Designing a minibinder against a surface of PhnH

How can a small protein cover a patch of nonpolar side chains while also satisfying the charged groups and exposed backbone around it? That is the problem posed by this site on PhnH, a subunit of alpha-D-ribose 1-methylphosphonate 5-triphosphate synthase from Actinomycetes. The binder is a 64-residue protein that meets it with two helices. All structures and outcomes here come from computation, not from experiment.

Target sequence: MTVTAVQGIGVHVRAVTPTAAQAQADFRALLNVLSRPGVLDVVGRGEGPGHGEGRGESRGEGPVALAVAAGLADVEVPTAVLTAPGDEHWARALHLGTSAPPAPPERARMVVALRPPAAAEIAGLTRGDAMHPELGTRLVVAVDGLGQDSGNVPGAVVLTLSGPGVPGTRRLCVTGLPRDVFEALAAANAGFPAGVDTFLVAQDGTVAGLPRSTRIEIENGDH

Starting binder sequence: MILILRFRNKITGEPEELRFETEEPTMEKLSEFIEMIADNSNKFSPETKFEIILLVLEMFLHVQ

Here is the predicted structure of the unmutated complex.
């Protein structure tokens, strides 16, 4: 085997492969946001992947959501990576860097969406059941931005969250995903303890958690 | 409440156990659990990380 055989992909693999310290810091952040749905934390601390949109030229920078997911995957984690046309190299980079086997999203333990997932893709995810809640899919979704204020960001979806880990209610503003994604997540999680656990990851490193136990209400927007 | 995580240490290959005990599962205690887990996370396989996600979910259900 020669370096030439994988030369074109090696830049992308390095862009999405966290250091051990980054993976540790990322996992701490993921647990924090899971325990307090809608509270923001930061991933990508320490040495690791840079910023960018996850397409086009890279100077070792790749999708932050993919680097977060890479810290959760190995040969025993069947993984689906959902990409826009032209971004398929990121799926290959994840699978090469982690050895995670490719799987269709409905049979994956983890699904990484580098583009907005379709509502039907969310509806098809494995949710587990009361006897086997561990079969519920872990979903990592790249978003354009996350905030706690409604702000005046055009196209933001404003969520009102409640449930375990939320005193009263909490608002979360998301850009880069349409409303029907959150409608599908709410439907997927309607039969607790079955459900999917979701991490929203922005390219600036901001992360939020939407575990299966969180009630999601979508506020009426400017429409 | 007692949370026990049994896992295979990915560095040593040996079985290990982490225990967390609290009379009341408060958000402060959940944060302590998360700190203990994070301090040991270099030992965890991805499968162990998924088990921990479920333990966190289970613990905070009792806080509410």
């Amino acid at each position: 085997m020669t370096v030439t055989a994988v030369q074109g992909i090696g830049v992308h693999v390095r862009a999405v492969t966290p250091t051990a310290a980054q993976a540790q810091a990322d996992f701490r952040a993921l647990l924090n946001v899971l325990s307090r749905p809608g509270v923001l934390d930061v991933v990508g601390r320490g040495e690791g992947p840079g910023h960018g949109e996850g397409r086009g030229e890279s100077r070792g920078e790749g999708p932050v959501a993919l680097a977060v997911a890479a810290g959760l995957a190995d040969v025993e984690v069947p993984t689906a990576v959902l990409t826009a046309p032209g971004d398929e190299h990121w799926a290959r980079a994840l699978h090469l860097g982690t050895s995670a086997p490719p799987a269709p999203p409905e049979r994956a333990r983890m699904v990484v969406a580098l583009r907005p997932p379709a509502a039907a893709e969310i509806a098809g995810l494995t949710r587990g059941d009361a006897m086997h809640p561990e079969l519920g899919t872990r979903l990592v979704v790249a978003v354009d931005g996350l905030g706690q204020d409604s702000g005046n960001v055009p196209g933001a979806v404003v969520l009102t969250l409640s449930g375990p880990g939320v005193p009263g209610t909490r608002r979360l503003c998301v850009t880069g995903l349409p409303r029907d994604v959150f409608e599908a997540l709410a439907a997927a999680n309607a039969g607790f303890p079955a459900g999917v656990d979701t991490f929203l990851v922005a390219q600036d490193g901001t992360v939020a958690g939407l575990p299966r136990s969180t009630r999601i209400e979508i506020e009426n927007g400017d429409h | 409440m007692i949370l026990i995580l049994r896992f295979r240490n990915k560095i040593t290959g040996e079985p290990e156990e982490l225990r967390f005990e609290t009379e009341e599962p408060t958000m402060e205690k959940l944060s302590e659990f998360i700190e203990m887990i994070a301090d040991n996370s270099n030992k965890f396989s991805p499968e162990t990380k998924f088990e921990i996600i479920l333990l966190v979910l289970e613990m905070f259900l009792h806080v509410q």

The binder's first helix lies along the target helix carrying Gln24, Arg28, Leu31 and Ser35. Its second runs from the target's Leu72 and Asp74, past Arg138, to Pro164. Mutations always refer to the binder, and each mutant is compared with the parent sequence, meaning the best design up to that point.

What does V56R do in the second helix?

Result. Computed binding goes down sharply, and the mutation is dropped. Binder Val56 only grazes target Leu31 and Ser35. Arginine rests against Ser35, but other contacts disappear, including the hydrogen bond from binder Ser31 to target Arg36. A long, charged side chain probably crowds this spot.

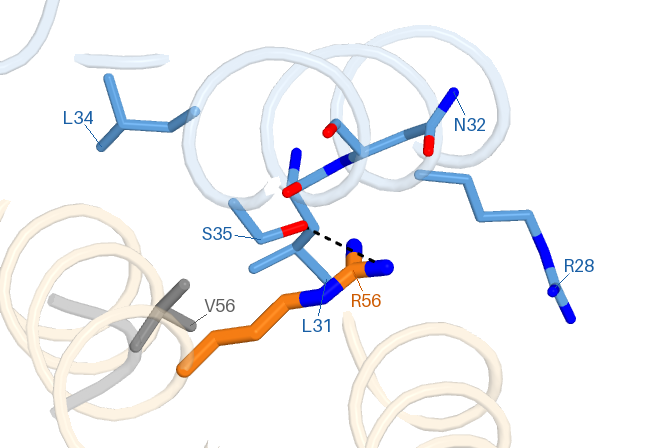
V56R is shown beside target Leu31 and Ser35, with the old side chain in gray, the new one in orange and target residues in blue. Only one of the repeated predictions is pictured each time, with dashes for its possible hydrogen bonds; only those that persist from model to model count as bonds in the text.

How does I37L+F50E+I52L, spanning both helices, fare?

Result. It is a far poorer predicted binder, so the parent sequence stays. Binder Leu37 keeps its predecessor's contact with target Leu31, while binder Leu52 loses it. Binder Phe50 lies against target Val77, Arg109 and Arg138. Glutamate there gives up Val77 and forms a salt bridge with Arg109, while binder Glu47 loses its own bridge to that arginine. One ion pair may merely replace another at the expense of packing, though no single mutation can be blamed.

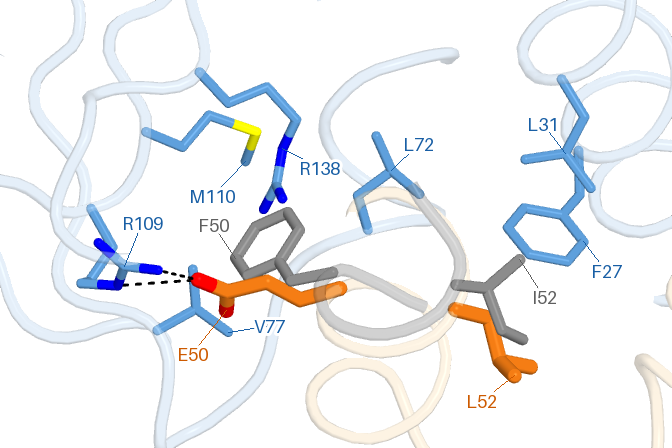
F50E and I52L are shown with target Phe27, Leu31, Val77, Arg109 and Arg138.

What follows from K49S, early in the second helix?

Result. Computed binding goes down, and lysine stays. Binder Lys49 stretches along target Phe27 and Leu72 to hydrogen-bond with the backbone of Gly71. Serine keeps Phe27 and finds a hydrogen bond to target Arg138, but loses the other two partners, which suggests that reach matters here.

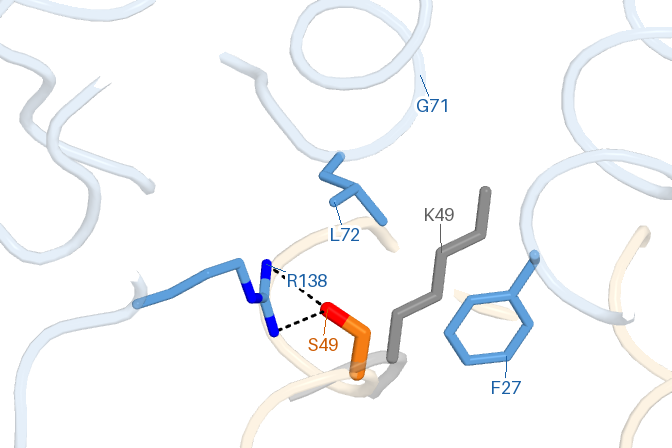
K49S is shown among target Phe27, Gly71, Leu72 and Arg138.

How does the first helix respond to A38W?

Result. The mutant is a much poorer predicted binder and is set aside. Binder Ala38 sits against target Arg28, its backbone hydrogen-bonded to target Gln24. Tryptophan touches both, but that bond is lost, as is the salt bridge from binder Asp39 to Arg28. The helices seem to approach too closely for an indole ring.

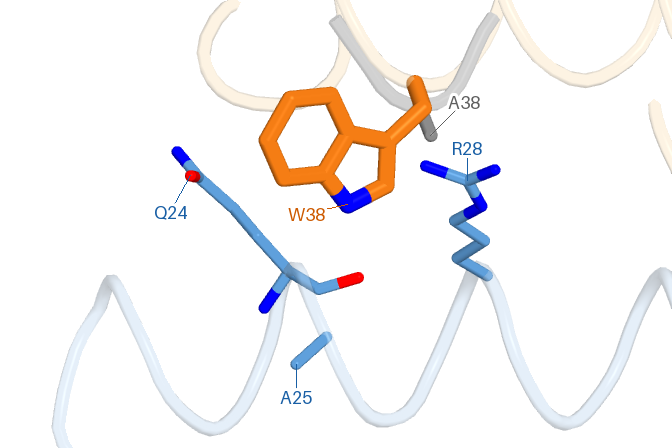
A38W appears next to target Gln24, Ala25 and Arg28.

What happens with K49R?

Result. Computed binding is about the same, and the parent sequence is retained. Like lysine, arginine touches target Phe27 and hydrogen-bonds to the backbone of target Gly71, although it leaves Leu72. Taken with the serine mutant, this suggests that the position wants a long hydrogen-bond donor.

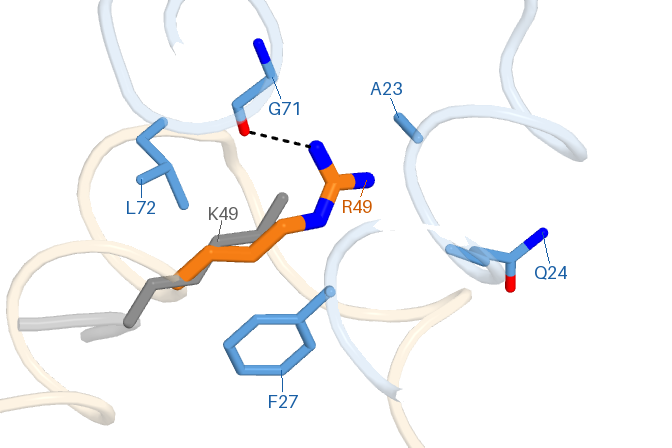
K49R is shown with target Phe27, Gly71 and Leu72.

What comes of I37Q+I53P+V56S?

Result. Computed binding goes down steeply, and none of the three is kept. In the parent sequence, Ile37 contacts target Leu31, binder Ile53 meets target Leu34 and Phe199, and binder Val56 sits nearby. The mutant cannot be placed reliably on the target, so its contacts are unknown. Proline may disrupt the second helix while the polar replacements remove nonpolar surface, but these effects cannot be separated.

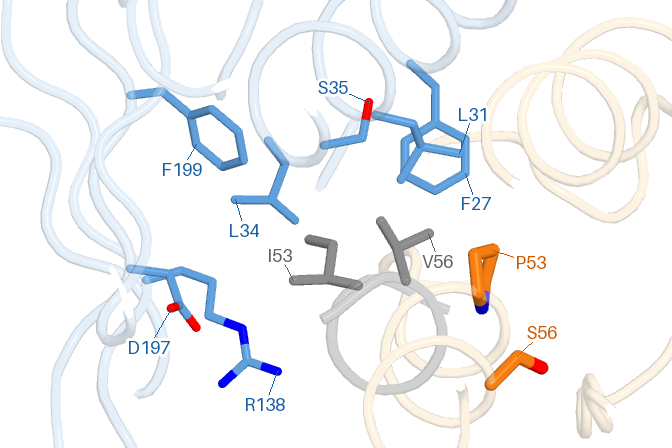
I53P and V56S are laid onto the earlier pose, near target Phe27, Leu31, Leu34 and Phe199.

What is the effect of L61A, near the end of the second helix?

Result. Predicted binding is essentially unchanged, and leucine is kept. Binder Leu61 leans on target Pro164 and Phe192, whereas alanine makes no lasting contact. This packing at the edge of the interface apparently contributes little.

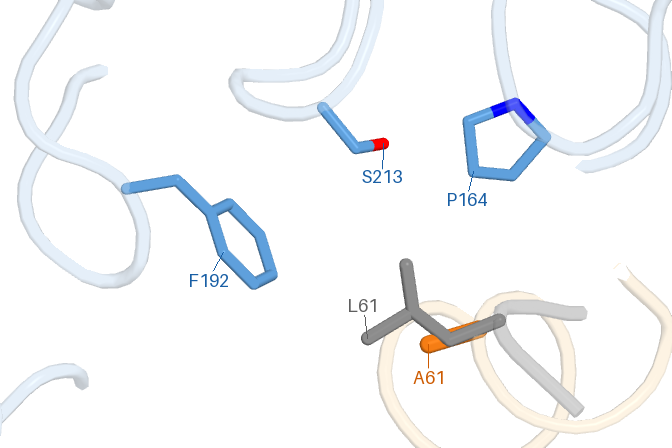
L61A is shown near target Pro164, Phe192 and Ser213.

How does M27Q+I34Y+P46K compare?

Result. This is a far poorer predicted binder and is discarded. Binder Gln27 touches target Arg36 as methionine does. Binder Lys46, at the start of the second helix, retains proline's contacts and adds hydrogen bonds to the backbone of target Ala70 and Ala73. Binder Tyr34 trades target Asn32 for Ser35, while binder Leu30 and Ser31 lose their hold on target Ser35 and Arg36. The ring may displace the first helix, although the other mutations could share the blame.

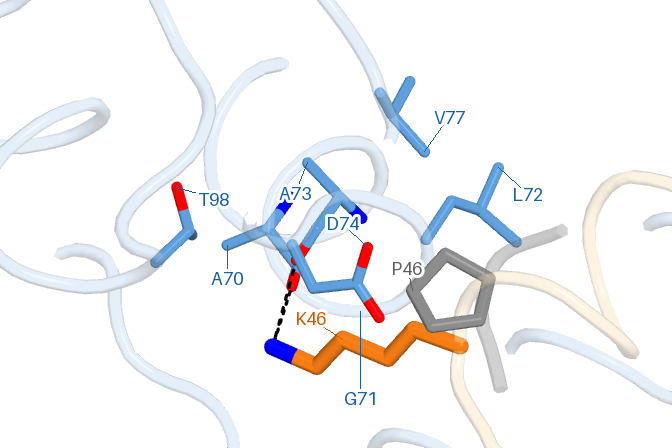
P46K is shown along target Ala70, Gly71, Leu72, Ala73 and Asp74.

What does I34W do on its own?

Result. Computed binding goes down, so isoleucine remains. Binder Ile34 fits against target Leu31 and Asn32. Tryptophan leaves both and hydrogen-bonds to target Ser35, which loses its contact with binder Leu30. As with tyrosine, a large aromatic group seems to suit this position less well than a compact aliphatic one.

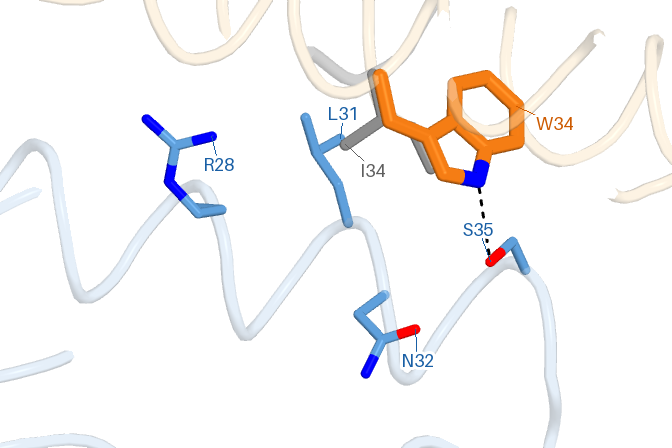
I34W appears beside target Leu31, Asn32 and Ser35.

And D39F, further along the first helix?

Result. The mutant is a poorer predicted binder and is not carried forward. Binder Asp39 forms a salt bridge with target Arg28, whereas phenylalanine only brushes target Gln24. The missing ion pair is the likely cost.

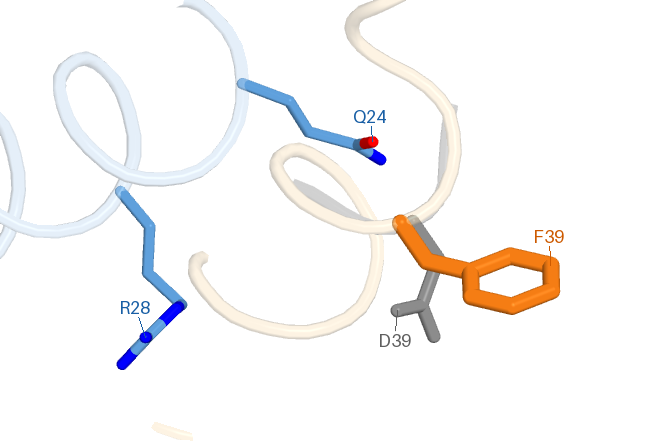
D39F is shown with target Gln24 and Arg28.

What follows from L54D, midway along the second helix?

Result. Computed binding goes up, and this mutant becomes the parent sequence. Binder Leu54 rests against target Glu134. Aspartate keeps that contact and adds a salt bridge to target Arg138. Meanwhile, binder Phe50 gains target Leu72, and binder Ile53 loses target Phe199. Pairing with the arginine apparently outweighs any penalty for placing an acid near a glutamate.

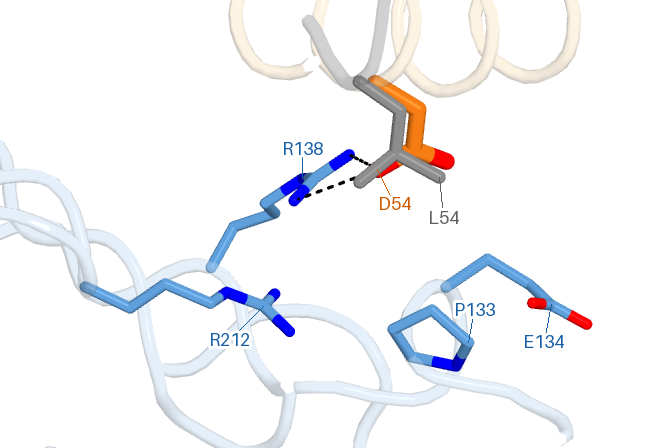
L54D is shown near target Glu134, Arg138 and Arg212.

How does F60Y, late in the second helix, fare?

Result. It gives a poorer predicted binder and is dropped. Binder Phe60 contacts target Ser35, Pro37, Pro164 and Gly165. Tyrosine reaches target Pro211 and hydrogen-bonds to Ser213, but leaves Pro37 and Gly165. The new bond may not repay the cost of shifting the ring and stripping water from its hydroxyl.

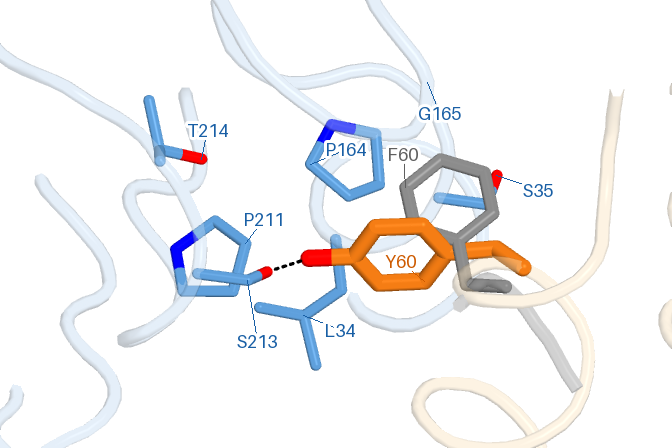
F60Y is shown among target Ser35, Pro164, Pro211 and Ser213.

What happens with S41V+I53S+L57F?

Result. Computed binding goes down by a wide margin, and the parent sequence stands. The binder settles into a different pose. Binder Val41 lacks even serine's faint contacts, and binder Ser53 abandons isoleucine's packing against target Phe27, Leu34 and Arg138. Binder Phe57 keeps target Leu34 but exchanges Pro211 for Arg138 and Phe199. The ring may be moving into space vacated at position 53, though no mutation's share is isolated.

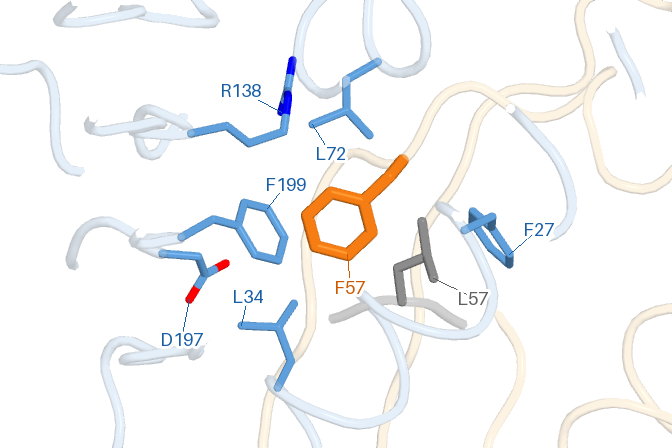
L57F is shown with the old binder laid onto the new pose, near target Leu34, Arg138 and Phe199.

What is the effect of F50Y?

Result. A poorer predicted binder emerges, so the mutation is left out. Binder Phe50 now touches target Leu72, Val77, Arg109, Met110 and Arg138. Tyrosine adds a hydrogen bond to the backbone of Arg109 but loses Leu72 and Met110, and binder Lys49 loses its bond to target Gly71. The longer side chain probably sits differently and disturbs its neighbor.

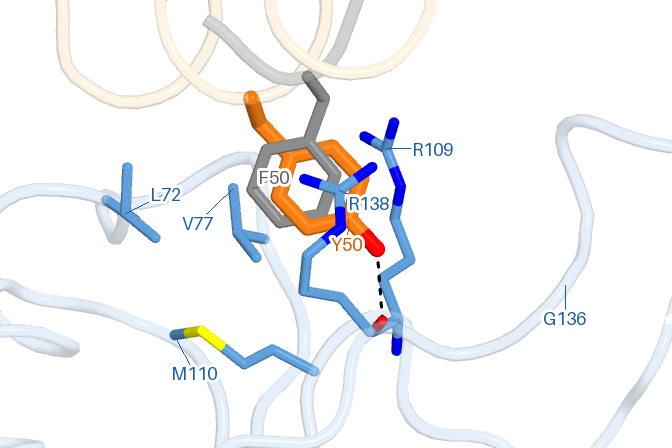
F50Y appears with target Leu72, Val77, Arg109, Met110 and Arg138.

How does F44L+F50K+L61K compare?

Result. Computed binding goes down a long way, and all three are rejected. Binder residue 44, in the loop between the helices, still just skims target Phe27, and binder residue 61 still meets target Phe192. Binder Lys50 hydrogen-bonds to the backbone of target Glu134 but puts positive charge beside Arg138, whose salt bridge with binder Asp54 disappears. Repulsion is a plausible cause, although F50K is not tested alone.

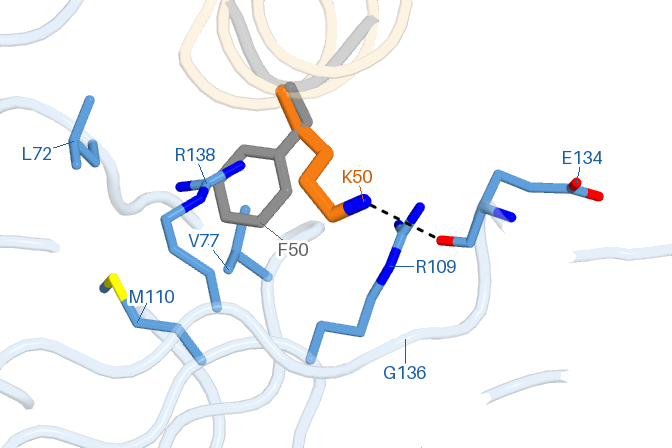
F50K is shown near target Arg109, Glu134 and Arg138.

What does M59F do in the second helix?

Result. The mutant is a poorer predicted binder, and methionine stays. Neither side chain touches the target consistently. Elsewhere, binder Leu57 loses target Pro211, and binder Glu47 approaches the like-charged target Glu76. The contacts at position 59 itself do not explain the outcome.

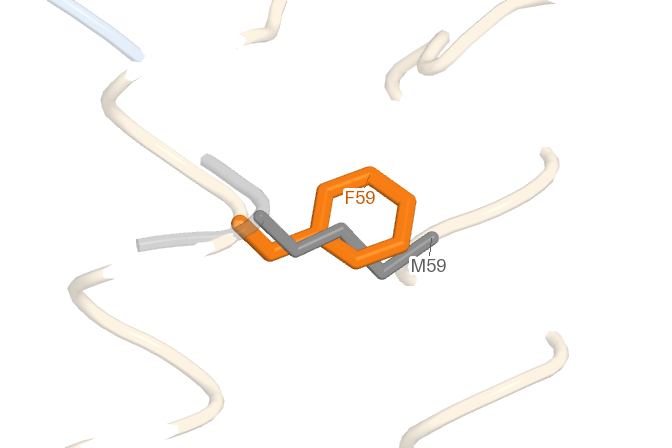
M59F is shown with no target residue close enough to be drawn.

What comes of F60L?

Result. Computed binding goes up substantially, and F60L joins L54D in the parent sequence. Leucine retains phenylalanine's contacts with target Ser35, Pro164 and Gly165 and gives up Pro37, while binder Leu57 loses target Leu34. No new contact accounts for the gain. Given the tyrosine result, a smaller side chain may simply fit against this target loop with less strain.

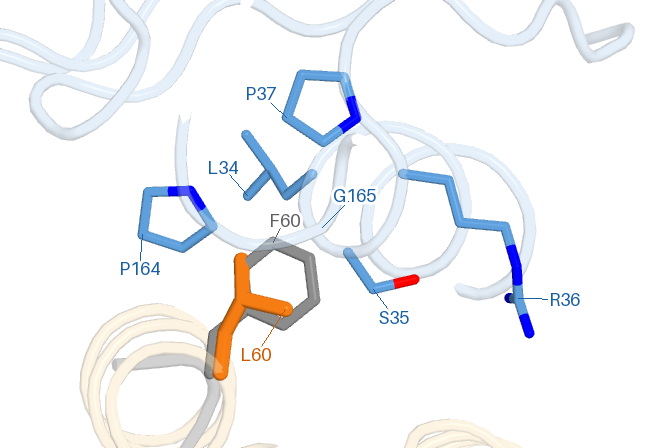
F60L is shown beside target Ser35, Pro37, Pro164 and Gly165.

How does P46A+F50H+I52A fare?

Result. It is a better predicted binder and becomes the parent sequence. Binder Ala46 keeps proline's packing on target Leu72, Ala73 and Asp74 and adds a backbone hydrogen bond to Asp74, plausibly through the amide hydrogen that proline lacks. Binder His50 preserves the ring's contacts with target Val77, Arg109 and Arg138 and hydrogen-bonds to the backbone of Leu72. Binder Ala52 largely withdraws from target Phe27 and Leu31, while binder Ile37 and Ser41 close in on Phe27. The credit belongs to the combination.

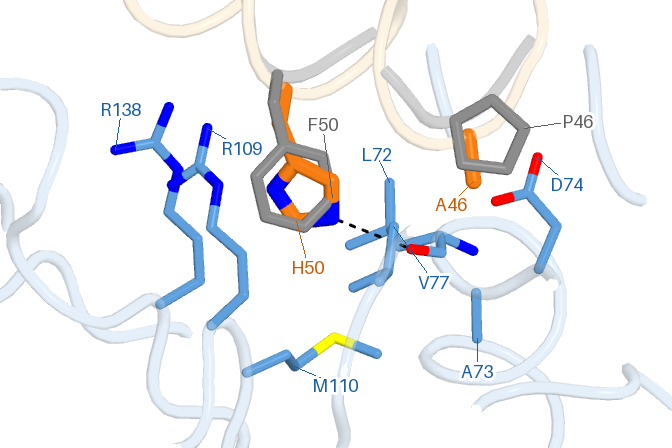
F50H and P46A are shown with target Leu72, Asp74, Val77, Arg109 and Arg138.

The best design overall carries P46A+F50H+I52A+L54D+F60L. It is a far better predicted binder than the starting sequence, and its interface is modelled with confidence.

Final binder sequence: MILILRFRNKITGEPEELRFETEEPTMEKLSEFIEMIADNSNKFSAETKHEAIDLVLEMLLHVQ

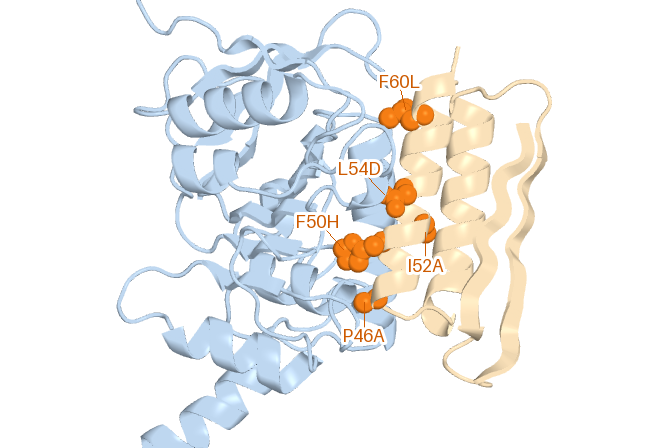
The whole final complex has the target in pale blue and the binder in pale orange, with side chains that differ from the start as orange spheres.

What, then, does this target want from a binder? The predictions favor aliphatic side chains over its Phe27, Leu31 and Leu34, supplied by binder Ile34, Ile37, Ile53 and Leu57, although the last three are changed only in combinations. They favor acids facing its arginines, with binder Asp39 at target Arg28 and binder Asp54 at target Arg138. Binder Glu35 and Glu47 make further modelled salt bridges. Elsewhere on the binder, the predictions prefer a small residue at 38, a long donor such as lysine or arginine at 49, and leucine over an aromatic ring at 60. A compact ring appears to suit position 50, with histidine doing well alongside alanines at 46 and 52, while position 61 tolerates trimming.

The predictions disfavor large aromatics at binder positions 34 and 38, phenylalanine at 39 or 59, arginine at 56, and tyrosine at 50 or 60. Combinations that put a charge at 50, or proline or serine at 53, also fare badly. Several poorer predicted binders gain a hydrogen bond, so a new bond should always be weighed against the packing and ion pairs it displaces.